# Tuning a minibinder against an archaeal TusA protein

The starting design was a 94-residue minibinder whose three helices and adjoining loops lay against an archaeal sulfurtransferase of the TusA family. All structures and changes in binding described here were computed, not measured.

Target sequence: MDASTMTTEASRPRTHGVVDTRGLLCPYPFIQAKLALESLPHGTTVEILTDSEATATSSIPILAERNGYTFTVTERGGVWRLLVTKP

Starting binder: SIERELRRLQRRFARLVREGRAESPEGRRVADRIMELLRRSAERSAHGVPFDRNGRPLVGEARSPDEARERMFRAMIEFRRVGDYDALPMLAAR

Here is the predicted structure of the unmutated complex.
């Protein structure tokens, strides 16, 4: 039963990477996120970590909207985790 | 402090962007100083180098140092148009 669910995740996009921008001064988190996203193939998802609320709720969401990326945001303990996908 | 100097330079760069002078010699000199300060501050942090899940860098594959600098320069201009908190109302202006 559960054995088949263990293998269903194989079709997820493969080229996931992490852009950890915690401790970086503005606007470096935005720059790093933008450059990383530009370097990745379409259909990939990038994990971005930031301790900047403005980065997580404004600059990266706006970047994503302008470029047609999709994203989700979760927050825990002053760290925001964005998963941004290039279509 | 690096942080105070960086804020001063970024306000100046934001003004140059608004005036259409980001690519002038002054704009490039200000941006170069910002990039240097950002690099120095990142060296003090345990984070800040993006990498994939295999530990490979996600950036740093620029074809030359000049290309890397130009990509950062363009990103800084874009930041002033999309990521600048003081500039958020301009996204609705037309």
């Amino acid at each position: 039963m559960d054995a088949s669910t263990m293998t269903t995740e194989a079709s997820r996009p493969r080229t996931h990477g992490v852009v950890d921008t915690r401790g970086l001064l503005c606007p470096y988190p935005f720059i790093q996120a933008k450059l990383a996203l530009e370097s990745l193939p379409h259909g990939t998802t990038v994990e971005i970590l930031t301790d900047s609320e403005a980065t997580a709720t404004s600059s990266i969401p706006i970047l994503a909207e302008r470029n047609g990326y999709t994203f989700t945001v979760t927050e825990r303990g002053g760290v925001w985790r964005l998963l941004v996908t290039k279509p | 402090s690096i942080e105070r100097e960086l804020r001063r330079l970024q306000r100046r760069f934001a003004r140059l962007v608004r005036e259409g002078r980001a690519e002038s010699p002054e704009g490039r000199r200000v941006a170069d100083r910002i990039m240097e300060l950002l690099r120095r501050s990142a060296e003090r942090s345990a984070h800040g180098v993006p990498f994939d899940r295999n530990g490979r860098p996600l950036v740093g594959e620029a074809r030359s140092p000049d290309e890397a600098r130009e990509r950062m320069f363009r990103a800084m201009i874009e930041f002033r148009r999309v990521g600048d908190y003081d500039a958020l109302p301009m996204l609705a202006a037309r």

The binder's first two helices met the target around Leu25, Cys26, Pro27 and Tyr28, where a loop runs into a helix. A long binder loop reached the target's Val19, Asp20 and Ala36. The third helix lay across the target's Phe30, Ile31 and Lys34 and extended to Ile62 and Arg66. Each trial made one mutation in the running best, initially this design.

## 1. Glutamate 3 to asparagine

In the binder's first helix, Glu3 rested against the target's Leu25. With asparagine there, the design was predicted to bind about as well, so the running best stood. The shorter side chain only grazed Leu25, suggesting that this contact mattered little.

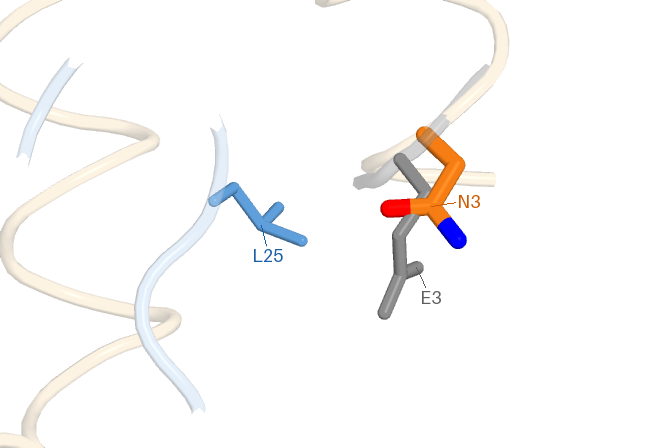
Glutamate 3 to asparagine beside the target's Leu25, with the old side chain gray, the new one orange and target residues blue. Throughout, dashed lines are the polar contacts of just the one model drawn; the discussion ignores those that don't recur across predictions.

## 2. Glutamine 10 to asparagine

Further along that helix, Gln10 hydrogen-bonded to the backbone of the target's Cys26 and touched Pro27. The asparagine variant was predicted to bind better and became the running best. Asn10 kept the bond but left Pro27, while binder Leu58 and Leu91 gained contacts with target Leu40 and Cys26, respectively. A shorter amide may make the same bond while sacrificing less flexibility.

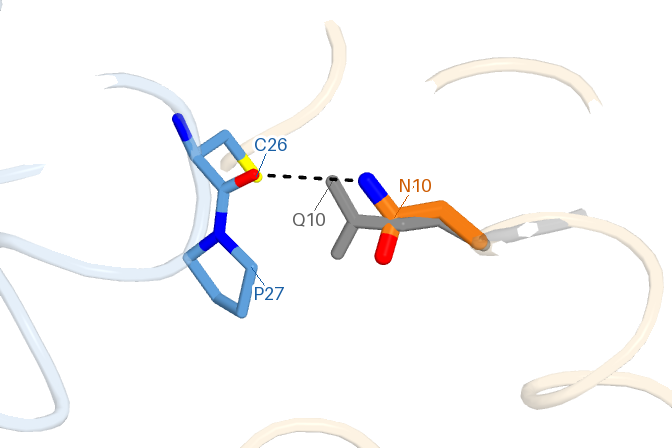
Glutamine 10 to asparagine, with the target's Cys26 and Pro27.

## 3. Leucine 38 to histidine

Leu38, in the binder's second helix, nestled against the target's Leu25, Pro27 and Tyr28. Histidine gave a design predicted to bind far more weakly, and it was dropped. The binder shifted, His38 touched target Leu24 instead of Pro27, and binder Ala42 lost target Tyr28. A flat, polar ring probably suited this greasy patch poorly.

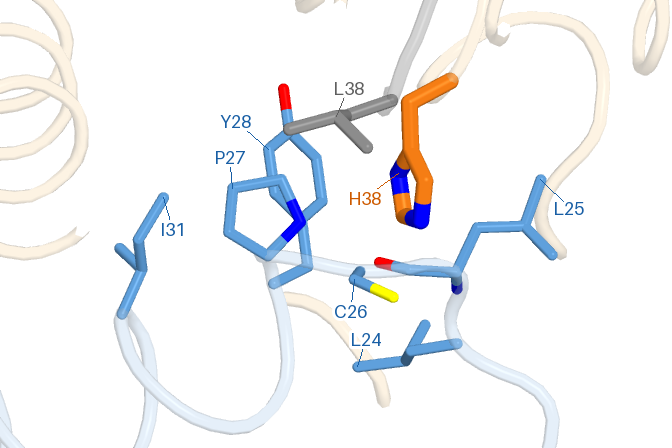
Leucine 38 to histidine, with the target's Leu24, Leu25, Pro27 and Tyr28.

## 4. Glutamate 3 to lysine

The binder's Glu3, by now only brushing the target's Leu25, became lysine. Predicted binding hardly changed, and glutamate stayed. Lys3 leaned on Leu25, while other contacts came and went. The position seemed indifferent to charge.

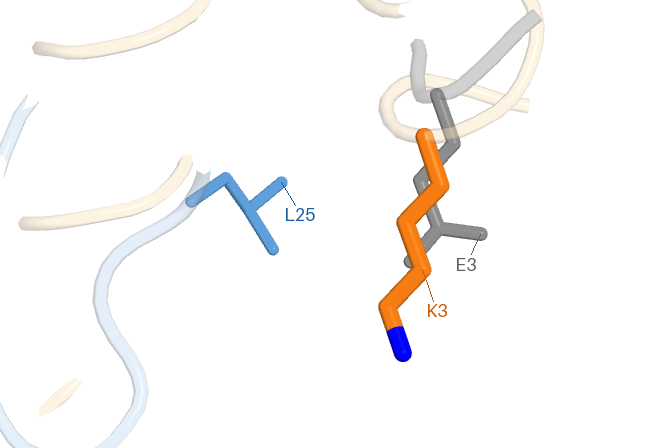
Glutamate 3 to lysine, next to the target's Leu25.

## 5. Arginine 80 to phenylalanine

Arg80, in the binder's third helix, had no lasting contact with the target. The phenylalanine variant was predicted to bind more tightly and was carried forward. Phe80 settled against the target's Pro27, although binder Val59 and Leu91 lost contacts. Aromatic rings stack well on proline, which may explain the gain.

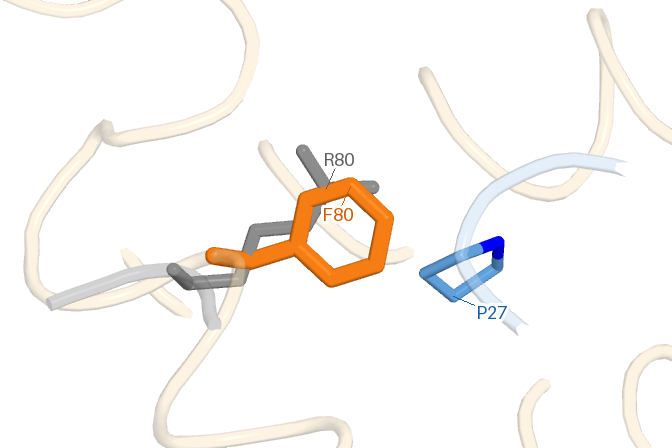
Arginine 80 to phenylalanine, beside the target's Pro27.

## 6. Alanine 75 to tryptophan

Also in the third helix, the binder's Ala75 sat against the target's Ile31 and Lys34. With tryptophan, the design was predicted to bind far worse and was set aside. It could not be placed reliably on the target, so its contacts were unknown. The large ring probably had no room where a methyl group had fitted.

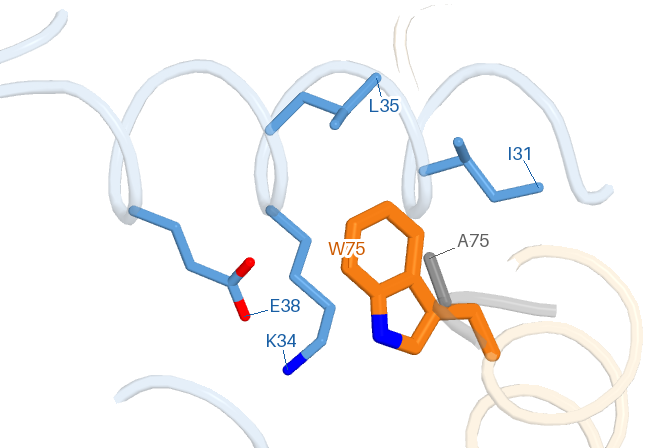
Alanine 75 to tryptophan, with the target's Ile31, Lys34, Leu35 and Glu38.

## 7. Histidine 47 to asparagine

In the long binder loop, His47 touched the target's Asp20 and Arg22 and hydrogen-bonded to the Arg22 backbone. Asparagine left predicted binding much the same and was not kept. Asn47 preserved the bond without the packing, suggesting that the ring was dispensable.

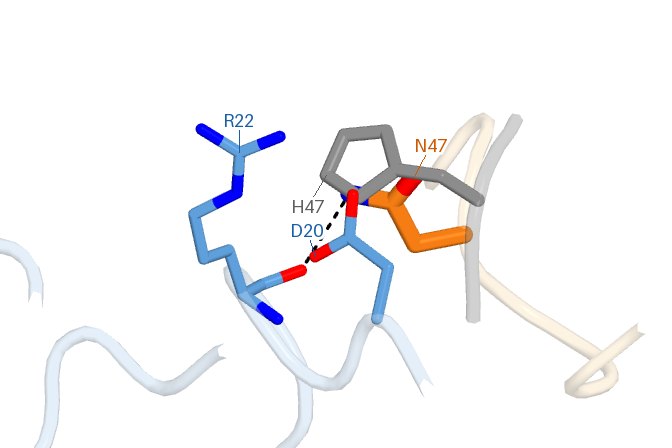
Histidine 47 to asparagine, near the target's Asp20 and Arg22.

## 8. Glycine 83 to glutamine

Just past the binder's third helix, Gly83 made no consistent target contact. The design carrying glutamine was predicted to bind better and took over as the running best. Gln83 hydrogen-bonded to the target's Ser58 and Ser59, including the Ser59 backbone. Its amide, both a donor and an acceptor, probably helped by reaching polar groups that glycine could not.

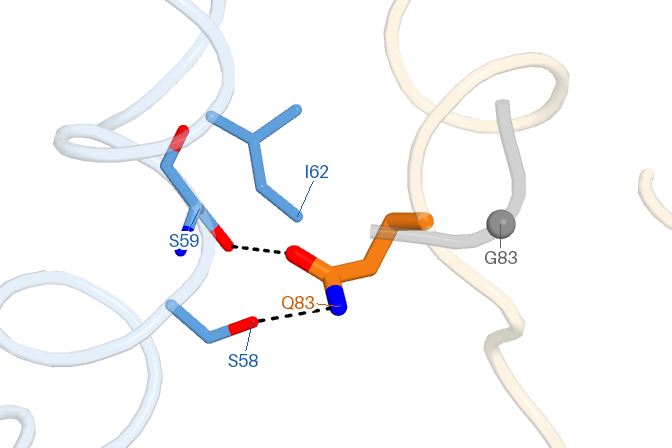
Glycine 83 to glutamine, with the target's Ser58, Ser59 and Ile62.

## 9. Alanine 75 to glutamine

The binder's Ala75, still against the target's Ile31 and Lys34, became glutamine. This variant was predicted to bind more weakly, so alanine remained. Gln75 touched target Ile31 and Leu35 and hydrogen-bonded to Lys34, but the binder moved, and its Leu38, Met76 and Glu78 each lost some packing. As with tryptophan, extra bulk was the likely problem.

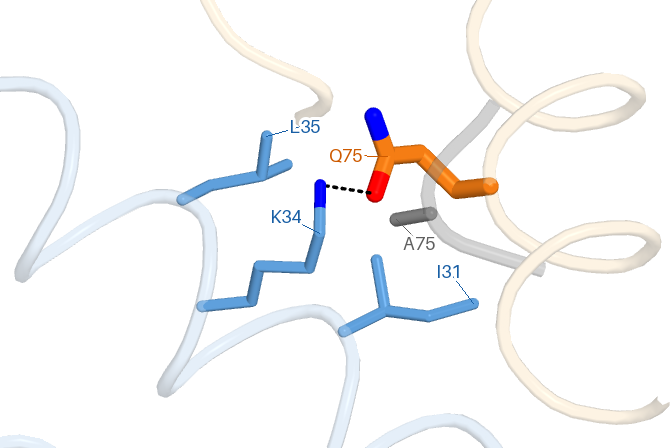
Alanine 75 to glutamine, among the target's Ile31, Lys34 and Leu35.

## 10. Phenylalanine 79 to asparagine

From the binder's third helix, Phe79 pressed against the target's Cys26, Pro27 and Phe30. The asparagine variant was predicted to bind much worse and was discarded. Asn79 no longer reached Cys26, and binder Gln83 lost its bond to target Ser58. A small polar group apparently could not fill the ring's place.

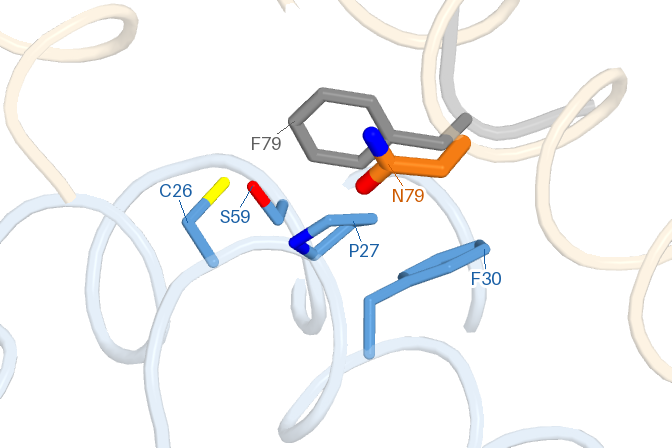
Phenylalanine 79 to asparagine, with the target's Cys26, Pro27, Phe30 and Ser59.

## 11. Glutamate 78 to valine

The neighboring binder residue, Glu78, touched the target's Phe30 and Lys34, formed salt bridges with Lys34 and Arg66, and lay near the like-charged Glu38. With valine, the design was predicted to bind about equally well, and the running best was unchanged. Val78 retained the packing on Phe30 and Lys34. Relief from charge repulsion may have offset the lost salt bridges.

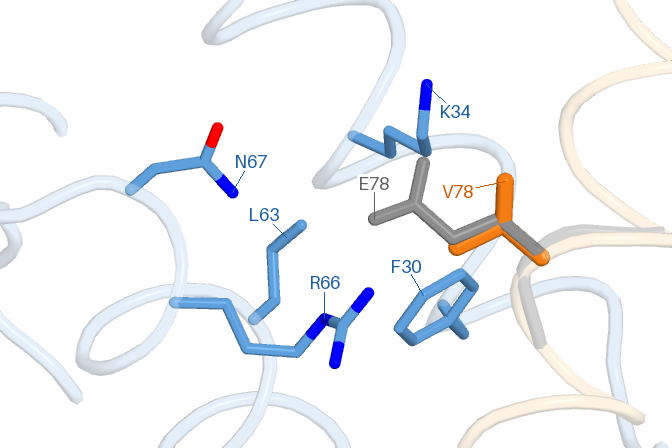
Glutamate 78 to valine, with the target's Phe30, Lys34 and Arg66.

## 12. Arginine 53 to asparagine

Arg53, in the long binder loop, had no stable partner on the target. Asparagine made little difference to predicted binding and was not adopted. Asn53 hydrogen-bonded to the backbone of the target's Thr15, and its own backbone bonded to that of target His16. These contacts did not explain the unchanged outcome.

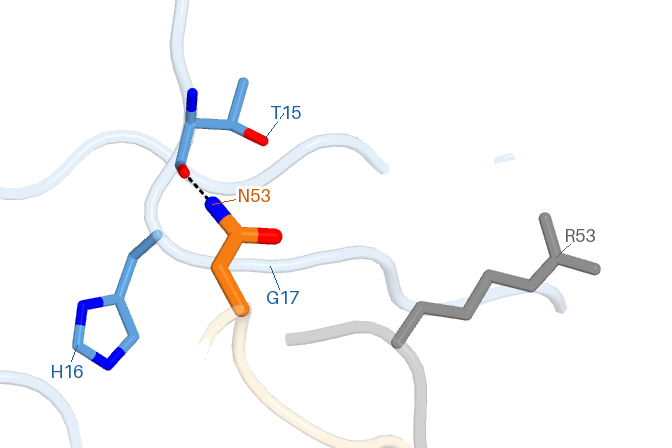
Arginine 53 to asparagine near the target's Thr15, His16 and Gly17, with the old binder overlaid on the new pose.

## 13. Methionine 76 to alanine

Met76, in the binder's third helix, lay on the target's Ile31. Trimmed to alanine there, the design was predicted to bind about as tightly, and methionine was retained. Ala76 scarcely reached Ile31, but the binder's Met35 and Met72 now touched it, perhaps compensating.

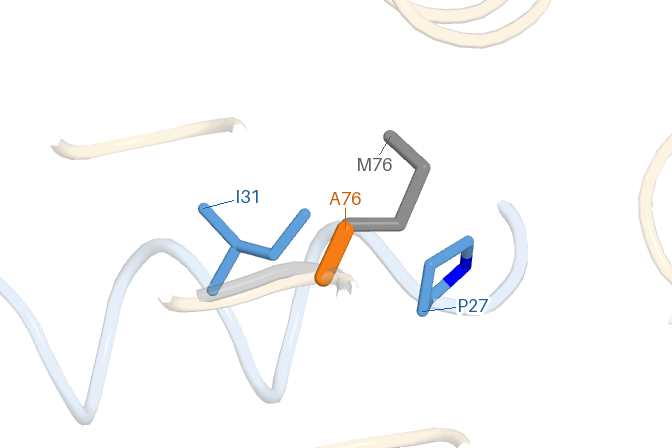
Methionine 76 to alanine, beside the target's Pro27 and Ile31.

## 14. Phenylalanine 79 to leucine

Leucine replaced the binder's Phe79, whose ring contacted the target's Cys26, Pro27 and Phe30. The result was predicted to bind far more weakly, so phenylalanine stayed. Leu79 lost Cys26, as did binder Tyr85, and binder Gln83 lost its bonds to target Ser58 and the Ser59 backbone. Together with the asparagine result, this suggested that the site needed the ring's size and shape, beyond mere hydrophobicity.

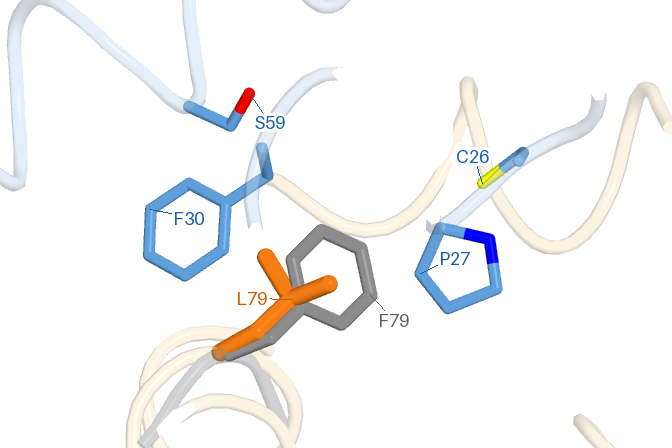
Phenylalanine 79 to leucine, with the target's Cys26, Pro27, Phe30 and Ser59.

## 15. Methionine 76 to glutamate

The binder's Met76, resting on the target's Ile31, was changed to glutamate. Predicted binding stayed roughly level, and the running best held. Glu76 only skimmed Ile31, while binder Met72 again picked up that contact and may have covered the loss.

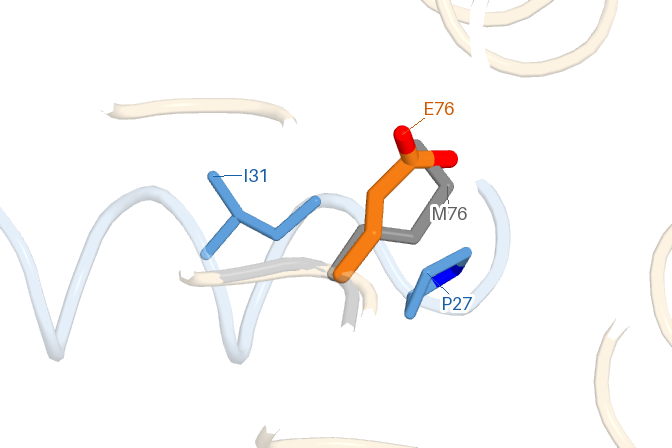
Methionine 76 to glutamate, near the target's Pro27 and Ile31.

## 16. Methionine 72 to tyrosine

Earlier in the third helix, the binder's Met72 touched the target's Tyr28. The tyrosine variant was predicted to bind about the same and was not carried forward. Tyr72 spread across target Tyr28, Ile31 and Leu35. Why the broader contact brought no gain was unclear.

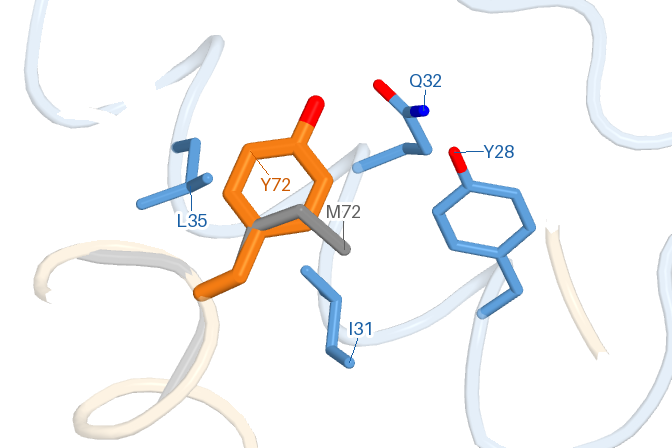
Methionine 72 to tyrosine, with the target's Tyr28, Ile31, Gln32 and Leu35.

## 17. Leucine 58 to phenylalanine

Leu58, in the long binder loop, leaned on the target's Ala36. With phenylalanine, the design was predicted to bind much as before, and leucine was kept. Phe58 also reached target His16 and Val19, but added contact from this loop seemed to count for little.

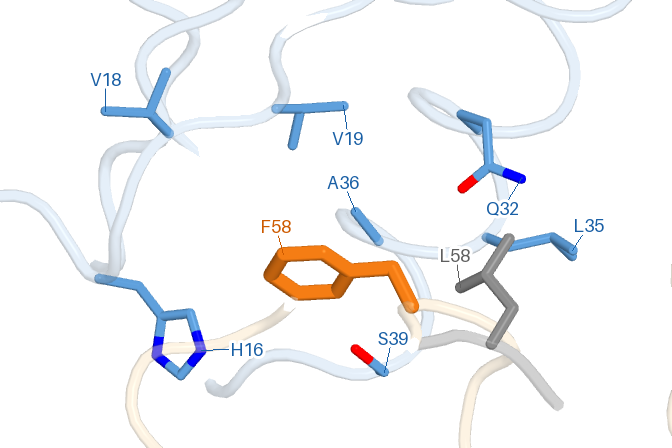
Leucine 58 to phenylalanine, with the target's His16, Val19 and Ala36.

## The final design

The best design overall combined glutamine 10 to asparagine, arginine 80 to phenylalanine and glycine 83 to glutamine. It was predicted to bind far better than the start, and its interface was modelled with confidence.

Final binder: SIERELRRLNRRFARLVREGRAESPEGRRVADRIMELLRRSAERSAHGVPFDRNGRPLVGEARSPDEARERMFRAMIEFFRVQDYDALPMLAAR

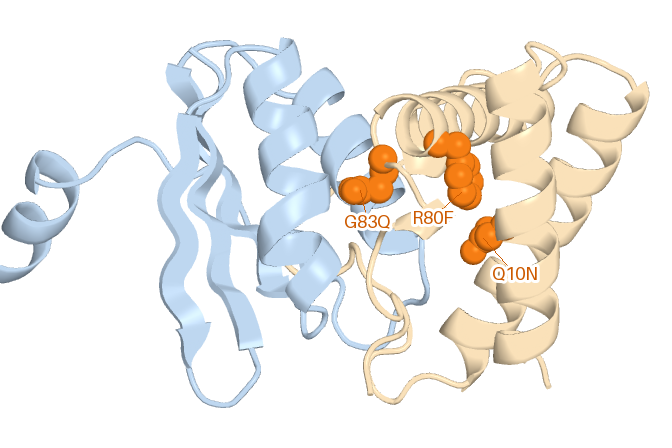
The final complex, with the target pale blue, the binder pale orange and side chains that differ from the start as orange spheres.

## What this target wants from a binder

The predictions favored a close hydrophobic fit around the target's stretch from Leu25 to Ile31. On the binder, that meant leucine at 38, an aromatic ring at 79, another at 80 against target Pro27, and a small alanine at 75. They also favored well-placed amides: Asn10 bonding to the target's Cys26 backbone, and Gln83 to the target's Ser58 and Ser59.

Binder positions 3, 47, 53, 58, 72, 76 and 78 tolerated the replacements tried, and extra contacts there brought no clear predicted gain. The changes to avoid, by these predictions, were a polar ring at 38, added bulk at 75 and a smaller, nonaromatic side chain at 79, even a hydrophobic one.